# Substitutions in an antibody Fv against a Prevotella Fic family protein

An arginine on a loop, flanked by helical stretches, marked the site studied on this Fic family protein from Prevotella. The structures and binding effects described here were all computed, and none was measured.

Target sequence: MMPTSNHQQKEVLTALLTGERHIQKLMNVCGYKDRDSFRKSVLNVMIEKEWVTMTLPDKPKSKSQRYVITEKDKKEI

Starting Fv: VH: EVQLVESGGGLVKPGGSLRLSCAASGYTSDFVPFHWVRQAPGKGLEWIGYILPLFGISHYNEKFKTRFTISVDKAKNSAYLQMNSLRAEDTAVYYCTRQGDTSDDFEYWGQGTLVTVSS VL: DIQMTQSPSSLSASVGDRVTITCRASEDIYDSLAWYQQKPGKVPKLLIYDADKLQTGVPSRFSGTGSGTDYTLTISSLQPEDVATYFCQQSLSVPYTFGQGTKLEIK

A model of the two together, with the target as the first chain:
Amino acid sequence: MMPTSNHQQKEVLTALLTGERHIQKLMNVCGYKDRDSFRKSVLNVMIEKEWVTMTLPDKPKSKSQRYVITEKDKKEI
Amino acid sequence: EVQLVESGGGLVKPGGSLRLSCAASGYTSDFVPFHWVRQAPGKGLEWIGYILPLFGISHYNEKFKTRFTISVDKAKNSAYLQMNSLRAEDTAVYYCTRQGDTSDDFEYWGQGTLVTVSS
Amino acid sequence: DIQMTQSPSSLSASVGDRVTITCRASEDIYDSLAWYQQKPGKVPKLLIYDADKLQTGVPSRFSGTGSGTDYTLTISSLQPEDVATYFCQQSLSVPYTFGQGTKLEIK
Repeated sequence: MMPTSNHQQKEVLTALLTGERHIQKLMNVCGYKDRDSFRKSVLNVMIEKEWVTMTLPDKPKSKSQRYVITEKDKKEI
Repeated sequence: EVQLVESGGGLVKPGGSLRLSCAASGYTSDFVPFHWVRQAPGKGLEWIGYILPLFGISHYNEKFKTRFTISVDKAKNSAYLQMNSLRAEDTAVYYCTRQGDTSDDFEYWGQGTLVTVSS
Repeated sequence: DIQMTQSPSSLSASVGDRVTITCRASEDIYDSLAWYQQKPGKVPKLLIYDADKLQTGVPSRFSGTGSGTDYTLTISSLQPEDVATYFCQQSLSVPYTFGQGTKLEIK
């Protein structure tokens, strides 16, 4: 069963099912312009649920930071 | 081995409609989008849109959104492009594509199906 | 829409030459850039993804570089079988857009 009915969470998962992505890509698929709003409303929620994780967790603001779907989330799909 | 086969192309008069099909084999994942891309004779590539079978999420190039609809049949591992109100400028080879294990890049391409819109 | 400006539109080179093709995006695309090769009469083939990563099965003479808005495809030593049209493509933002193509010929 799909773990979320939230459309924006589905957009993020859709982008991440085929690889890791920069936050700007995730914002674009969700229609967000403001990065802080996107982090609060969508991304951090998904990270807290362990659906998404950072590739560079020790450097959260790195320009090289990418986001990836977790093995836990892959199994629940 | 992943294969994509388009069909449904042909000759149609302006104002007509066609439905293109893309049958996928060897890679039957609902987790990977189907994309449609076209190429007019002697011209470049133009992205039309995609659909993800798992969620039914789709995105379109706004240029086509009012006339073209992408759909998927998960049981048949197939995607479709419904084209309405066709114009001469829609004459092109239409490709079905899918990503592989890489980011949004099109690793797999079908052979294409030709659509000719002419009086 | 993010416009992709590719140059040159065509070029002619000799076997063994180093060939470069450039692609400029109208805004930052965060390395979301692919390069495709289309040989005459064939379908496009992915060469490079994420700006600088070589697709499996692609000869190592192909490489990609760049960041931000400026990207380059390089063929280090041109071979006869590299006659093709080359396209760049951004995938940061819908609609995904391609460059107009670079037709590469052998002298």

Numbering ran sequentially along each chain. Binder residues are labelled heavy or light, and their partners belong to the target. Each step was compared with the working design, the best variant up to that point.

## 1. Heavy p.Leu52Tyr

The heavy p.Leu52Tyr variant's predicted affinity was roughly maintained, and the starting Fv was kept. In CDR-H2, tyrosine preserved the packing on target Thr14 and added a hydrogen bond to its backbone. Heavy Leu54 and Phe55 lost their packing, possibly offsetting that gain.

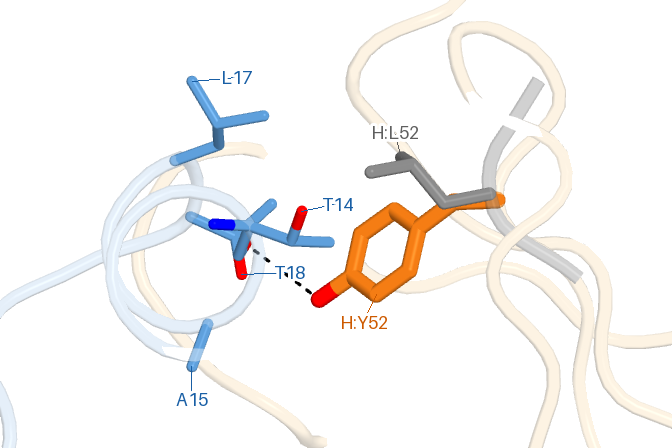
Heavy p.Leu52Tyr near target Thr14 and Thr18, with the old side chain gray, the new one orange and target residues blue. Throughout, dashed lines are the polar contacts of just the one model drawn; the discussion ignores those that don't recur across predictions.

## 2. Heavy p.Leu52Ile and p.Asp104Pro, light p.Leu92Ile

With heavy p.Leu52Ile, heavy p.Asp104Pro and light p.Leu92Ile, the Fv was predicted to bind better, and this became the working design. Both isoleucines kept the earlier contacts: heavy 52 with target Thr14, and light 92 with Gln24, Lys25 and Asn28. In CDR-H3, proline replaced salt bridges to target Arg21 and Lys25 with packing on Arg21, which now paired with light Asp50. This rearrangement may have helped, although the step isolated no substitution.

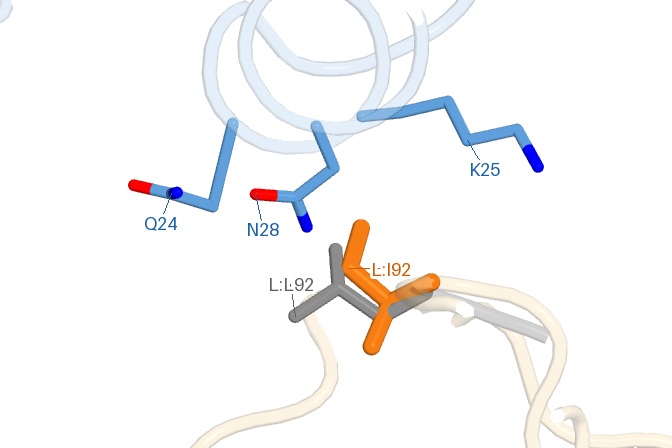
Light p.Leu92Ile beside target Gln24, Lys25 and Asn28.

## 3. Heavy p.Phe31Tyr and p.Ile57Thr, light p.Ser93Gly

The variant combining heavy p.Phe31Tyr, heavy p.Ile57Thr and light p.Ser93Gly was modelled as a weaker binder and was dropped. Heavy 31, in CDR-H1, still lay against target Leu17 and Ile77, and light 93 remained marginal. Heavy 57 kept target His7 but lost Lys10, and heavy His59 no longer packed on Glu11, suggesting a looser CDR-H2.

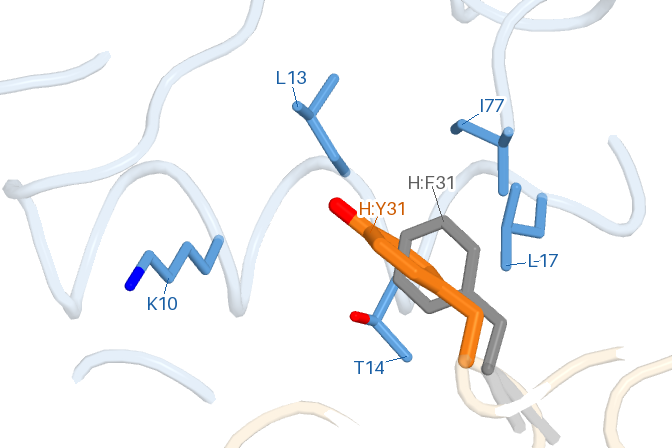
Heavy p.Phe31Tyr among target Leu13, Leu17 and Ile77.

## 4. Light p.Tyr30Phe, p.Asp50Leu and p.Ile92Asn

For light p.Tyr30Phe, p.Asp50Leu and p.Ile92Asn together, predicted binding was much lower. Light Phe30 retained the contacts with target His22 and Gln24. Light Leu50, being uncharged, gave up the Arg21 salt bridge, while light Asn92 kept the backbone hydrogen bond to Asn28 but lost the packing on Gln24 and Lys25. New hydrogen bonds to target Arg21 and Thr18 apparently did not compensate.

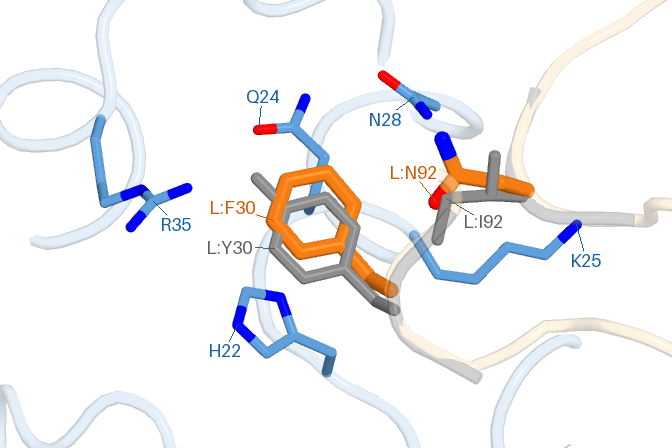
Light p.Tyr30Phe and p.Ile92Asn near target His22, Gln24, Lys25 and Asn28.

## 5. Heavy p.Phe31Tyr, p.Ile52Tyr and p.Ile57Thr

The computed effect of heavy p.Phe31Tyr, p.Ile52Tyr and p.Ile57Thr was to weaken binding. Heavy Tyr52 hydrogen-bonded to the target Thr14 backbone, but heavy Tyr31 lost Ile77 and heavy Thr57 shifted from His7 and Lys10 to Glu11. The salt bridge from light Asp50 to Arg21 also disappeared, so several losses could have contributed.

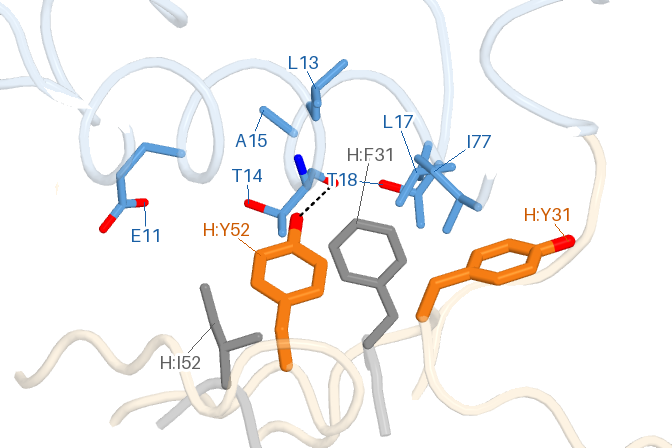
Heavy p.Phe31Tyr and p.Ile52Tyr near target Thr14, Leu17 and Ile77.

## 6. Heavy p.Ile57Thr

The heavy p.Ile57Thr variant's predicted affinity decreased. Isoleucine had packed against target His7 and Lys10, whereas the smaller, more polar threonine reached only His7. Nonpolar contact with the lysine therefore seemed useful, and this substitution may have accounted for part of the declines in steps 3 and 5.

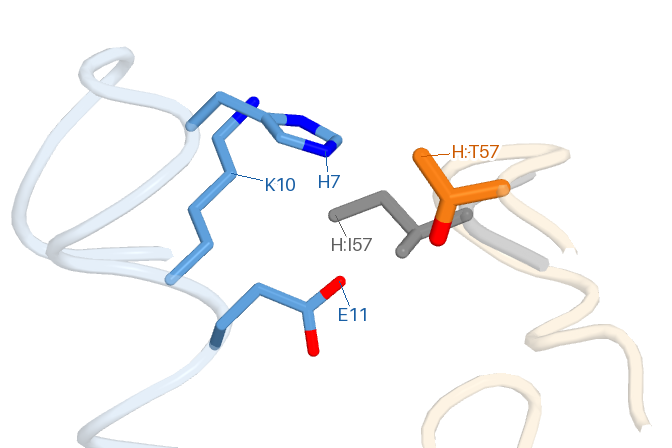
Heavy p.Ile57Thr beside target His7, Lys10 and Glu11.

## 7. Heavy p.Phe31Leu, p.Ile52Tyr and p.Ile57Thr

With heavy p.Phe31Leu, p.Ile52Tyr and p.Ile57Thr, the Fv was expected to bind far worse. Heavy Leu31 held target Leu17 but not Ile77, and heavy Thr57 again lost Lys10. Heavy Tyr52 gained a hydrogen bond to Glu11. The contrast with step 5 suggested that an aromatic ring suited heavy 31 better than leucine.

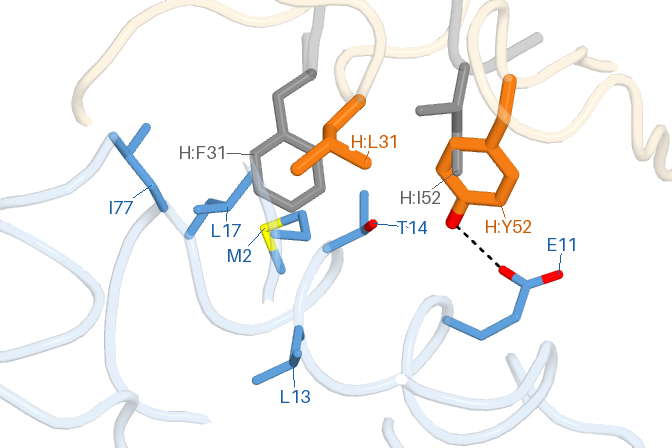
Heavy p.Phe31Leu and p.Ile52Tyr near target Glu11, Thr14, Leu17 and Ile77.

## 8. Light p.Tyr30Asp

The light p.Tyr30Asp variant appeared, in the model, to be a much weaker binder. The CDR-L1 tyrosine had rested on target His22 and Gln24, a surface that a short carboxylate probably could not cover. The variant could not be placed reliably, so its contacts remained unknown.

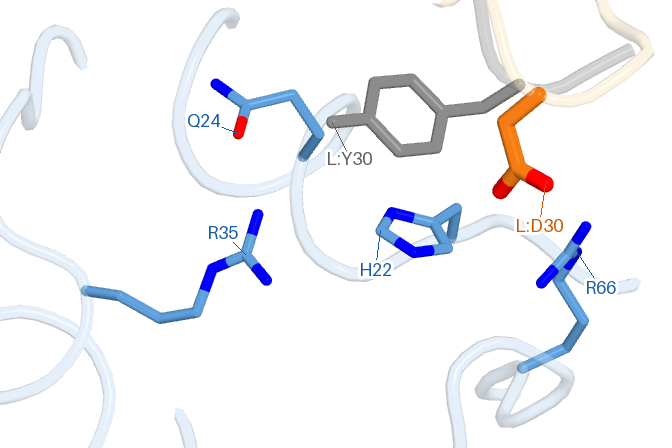
Light p.Tyr30Asp laid onto the earlier design's pose, near target His22 and Gln24.

## 9. Heavy p.Phe55Trp and p.Asp101Leu, light p.Tyr30Phe

For heavy p.Phe55Trp, heavy p.Asp101Leu and light p.Tyr30Phe, predicted binding held about steady, and the working design was unchanged. Both aromatic replacements kept their partners, target Lys10 for heavy 55 and His22 and Gln24 for light 30. Heavy 101 only grazed the target in either form. The ring at light 30 thus seemed more important than its hydroxyl.

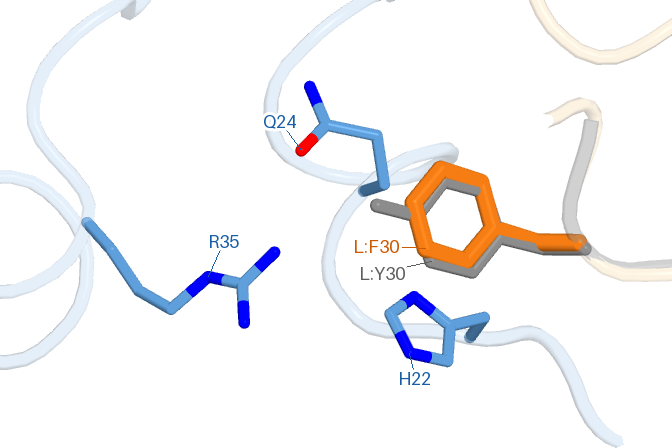
Light p.Tyr30Phe beside target His22, Gln24 and Arg35.

## 10. Heavy p.Phe55Ile, p.Asp101Ser and p.Pro104Arg

The predicted effect of heavy p.Phe55Ile, p.Asp101Ser and p.Pro104Arg was to weaken binding sharply. Heavy Ile55 scarcely reached target Lys10, and heavy Ser101 made no consistent contact. Heavy Arg104 formed a salt bridge with target Glu20 but brought positive charge close to Arg21, which lost its pairing with light Asp50. Repulsion and poorer packing were both plausible causes.

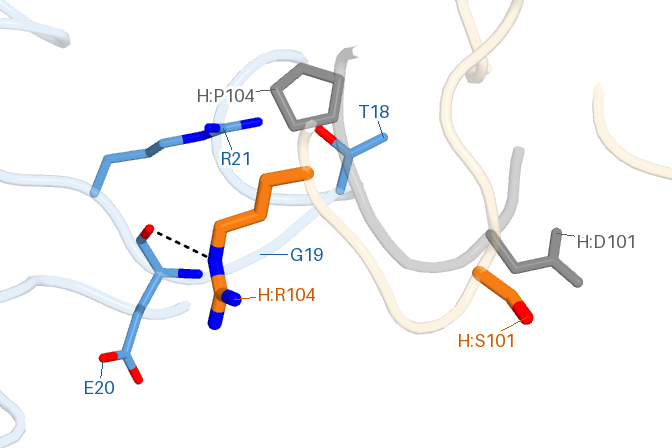
Heavy p.Pro104Arg and p.Asp101Ser near target Thr18, Glu20 and Arg21.

## 11. Light p.Ser93Tyr

The light p.Ser93Tyr variant's computed affinity decreased. In CDR-L3, serine had only brushed target Asn28, whereas tyrosine packed on Gln24 and Asn28. The added contact did not explain the decline.

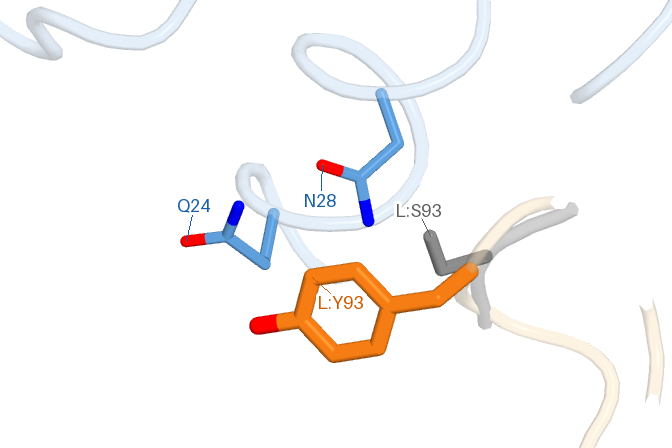
Light p.Ser93Tyr beside target Gln24 and Asn28.

## 12. Light p.Ile92Asp

With light p.Ile92Asp, the Fv was predicted to bind far worse, and no dependable complex was obtained. Isoleucine had packed against target Gln24 and Lys25. Together with the asparagine in step 4, this suggested that the position needed nonpolar bulk, despite the nearby positive charge.

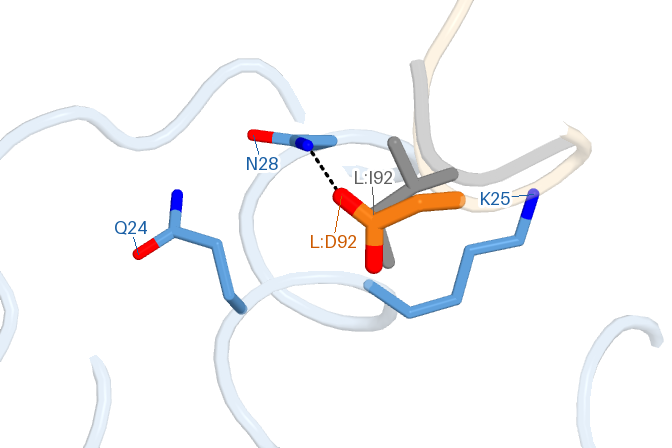
Light p.Ile92Asp near target Gln24, Lys25 and Asn28.

## 13. Light p.Ser32Asp

The light p.Ser32Asp variant was modelled as a stronger binder and became the working design. The CDR-L1 serine had made no lasting contact, whereas aspartate formed a salt bridge with target Arg21 alongside light Asp50. The gain probably came from adding complementary charge without sacrificing existing contacts.

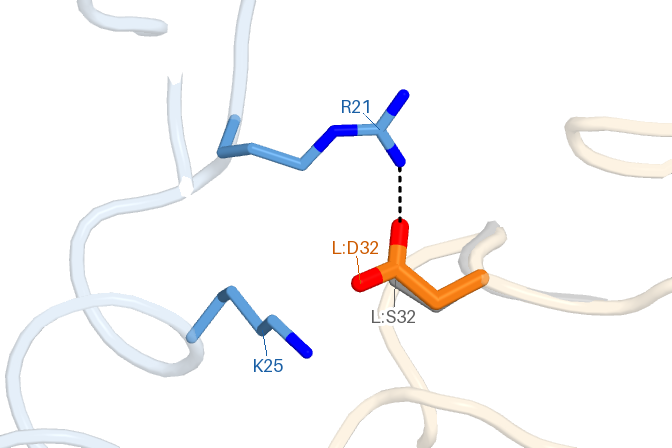
Light p.Ser32Asp beside target Arg21 and Lys25.

## 14. Heavy p.Phe31Tyr, p.Phe34Tyr and p.Pro104Asp

For heavy p.Phe31Tyr, p.Phe34Tyr and p.Pro104Asp together, predicted binding was lower. Heavy Tyr31 exchanged target Ile77 for Thr18, and heavy 34 stayed out of steady contact. Heavy Asp104 regained salt bridges to Arg21 and Lys25, but packing was lost from heavy Pro33, His59 and Gln99, which may have outweighed them.

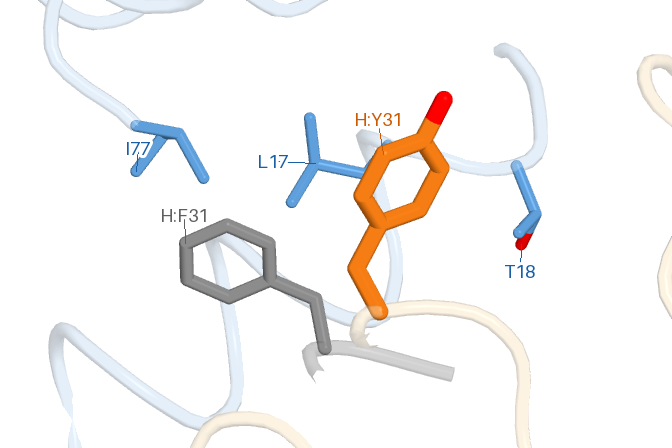
Heavy p.Phe31Tyr near target Leu17, Thr18 and Ile77.

## 15. Heavy p.Pro104Asp

The computed effect of heavy p.Pro104Asp alone was to weaken binding greatly. Aspartate still packed on target Arg21 and added salt bridges to it and Lys25, but light Asp32 lost its own bridge to Arg21. The carboxylates may have competed for the arginine, and proline may also have steadied the loop. Why the decline exceeded that of step 14 was unclear.

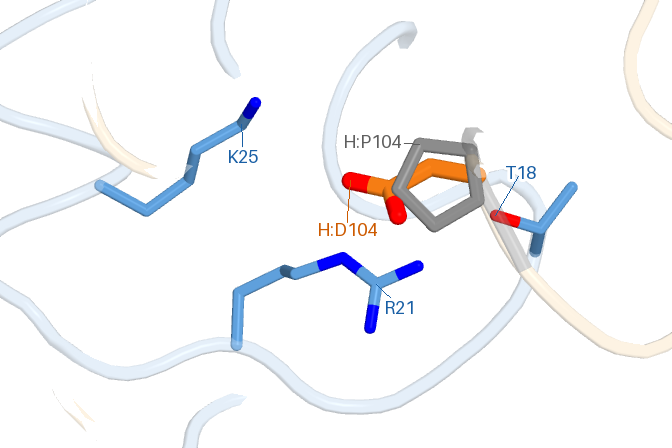
Heavy p.Pro104Asp near target Thr18, Arg21 and Lys25.

## Final design and target preferences

The best design came from step 13 and carried heavy p.Leu52Ile and p.Asp104Pro with light p.Ser32Asp and p.Leu92Ile. It was predicted to bind far better than the starting Fv, with a confidently modelled interface.

Final Fv: VH: EVQLVESGGGLVKPGGSLRLSCAASGYTSDFVPFHWVRQAPGKGLEWIGYIIPLFGISHYNEKFKTRFTISVDKAKNSAYLQMNSLRAEDTAVYYCTRQGDTSPDFEYWGQGTLVTVSS VL: DIQMTQSPSSLSASVGDRVTITCRASEDIYDDLAWYQQKPGKVPKLLIYDADKLQTGVPSRFSGTGSGTDYTLTISSLQPEDVATYFCQQSISVPYTFGQGTKLEIK

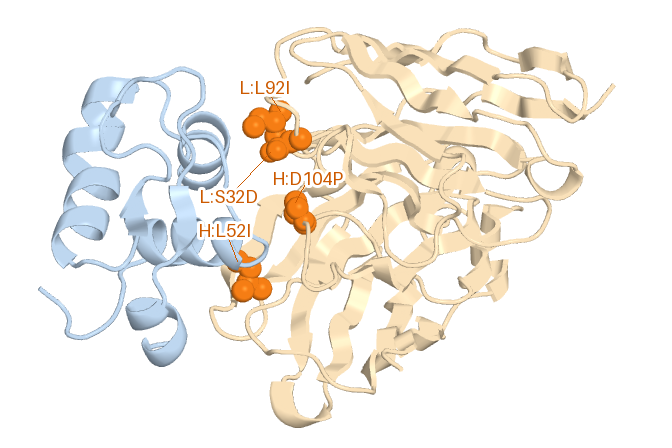
The final complex, with the target pale blue, the binder pale orange and side chains differing from the start as orange spheres.

At target Arg21, the predictions favored aspartates at light 32 and 50, with a neutral proline packing from heavy 104. Elsewhere they favored aromatic or nonpolar cover: phenylalanine at heavy 31 for target Leu17 and Ile77, aromatic heavy 55 and isoleucine at heavy 57 for Lys10, a ring at light 30 for His22 and Gln24, and a branched hydrophobe at light 92 for Gln24 and Lys25. Heavy Ile52 packed on target Thr14, while hydrogen bonds from heavy His59 to Glu11 and from light Ser91 and Tyr96 to Lys25 supported the interface.

The predictions disfavored charge at heavy 104, small polar residues at heavy 57, light 30 or light 92, and tyrosine at light 93. New polar contacts generally did not pay when existing packing or salt bridges were lost.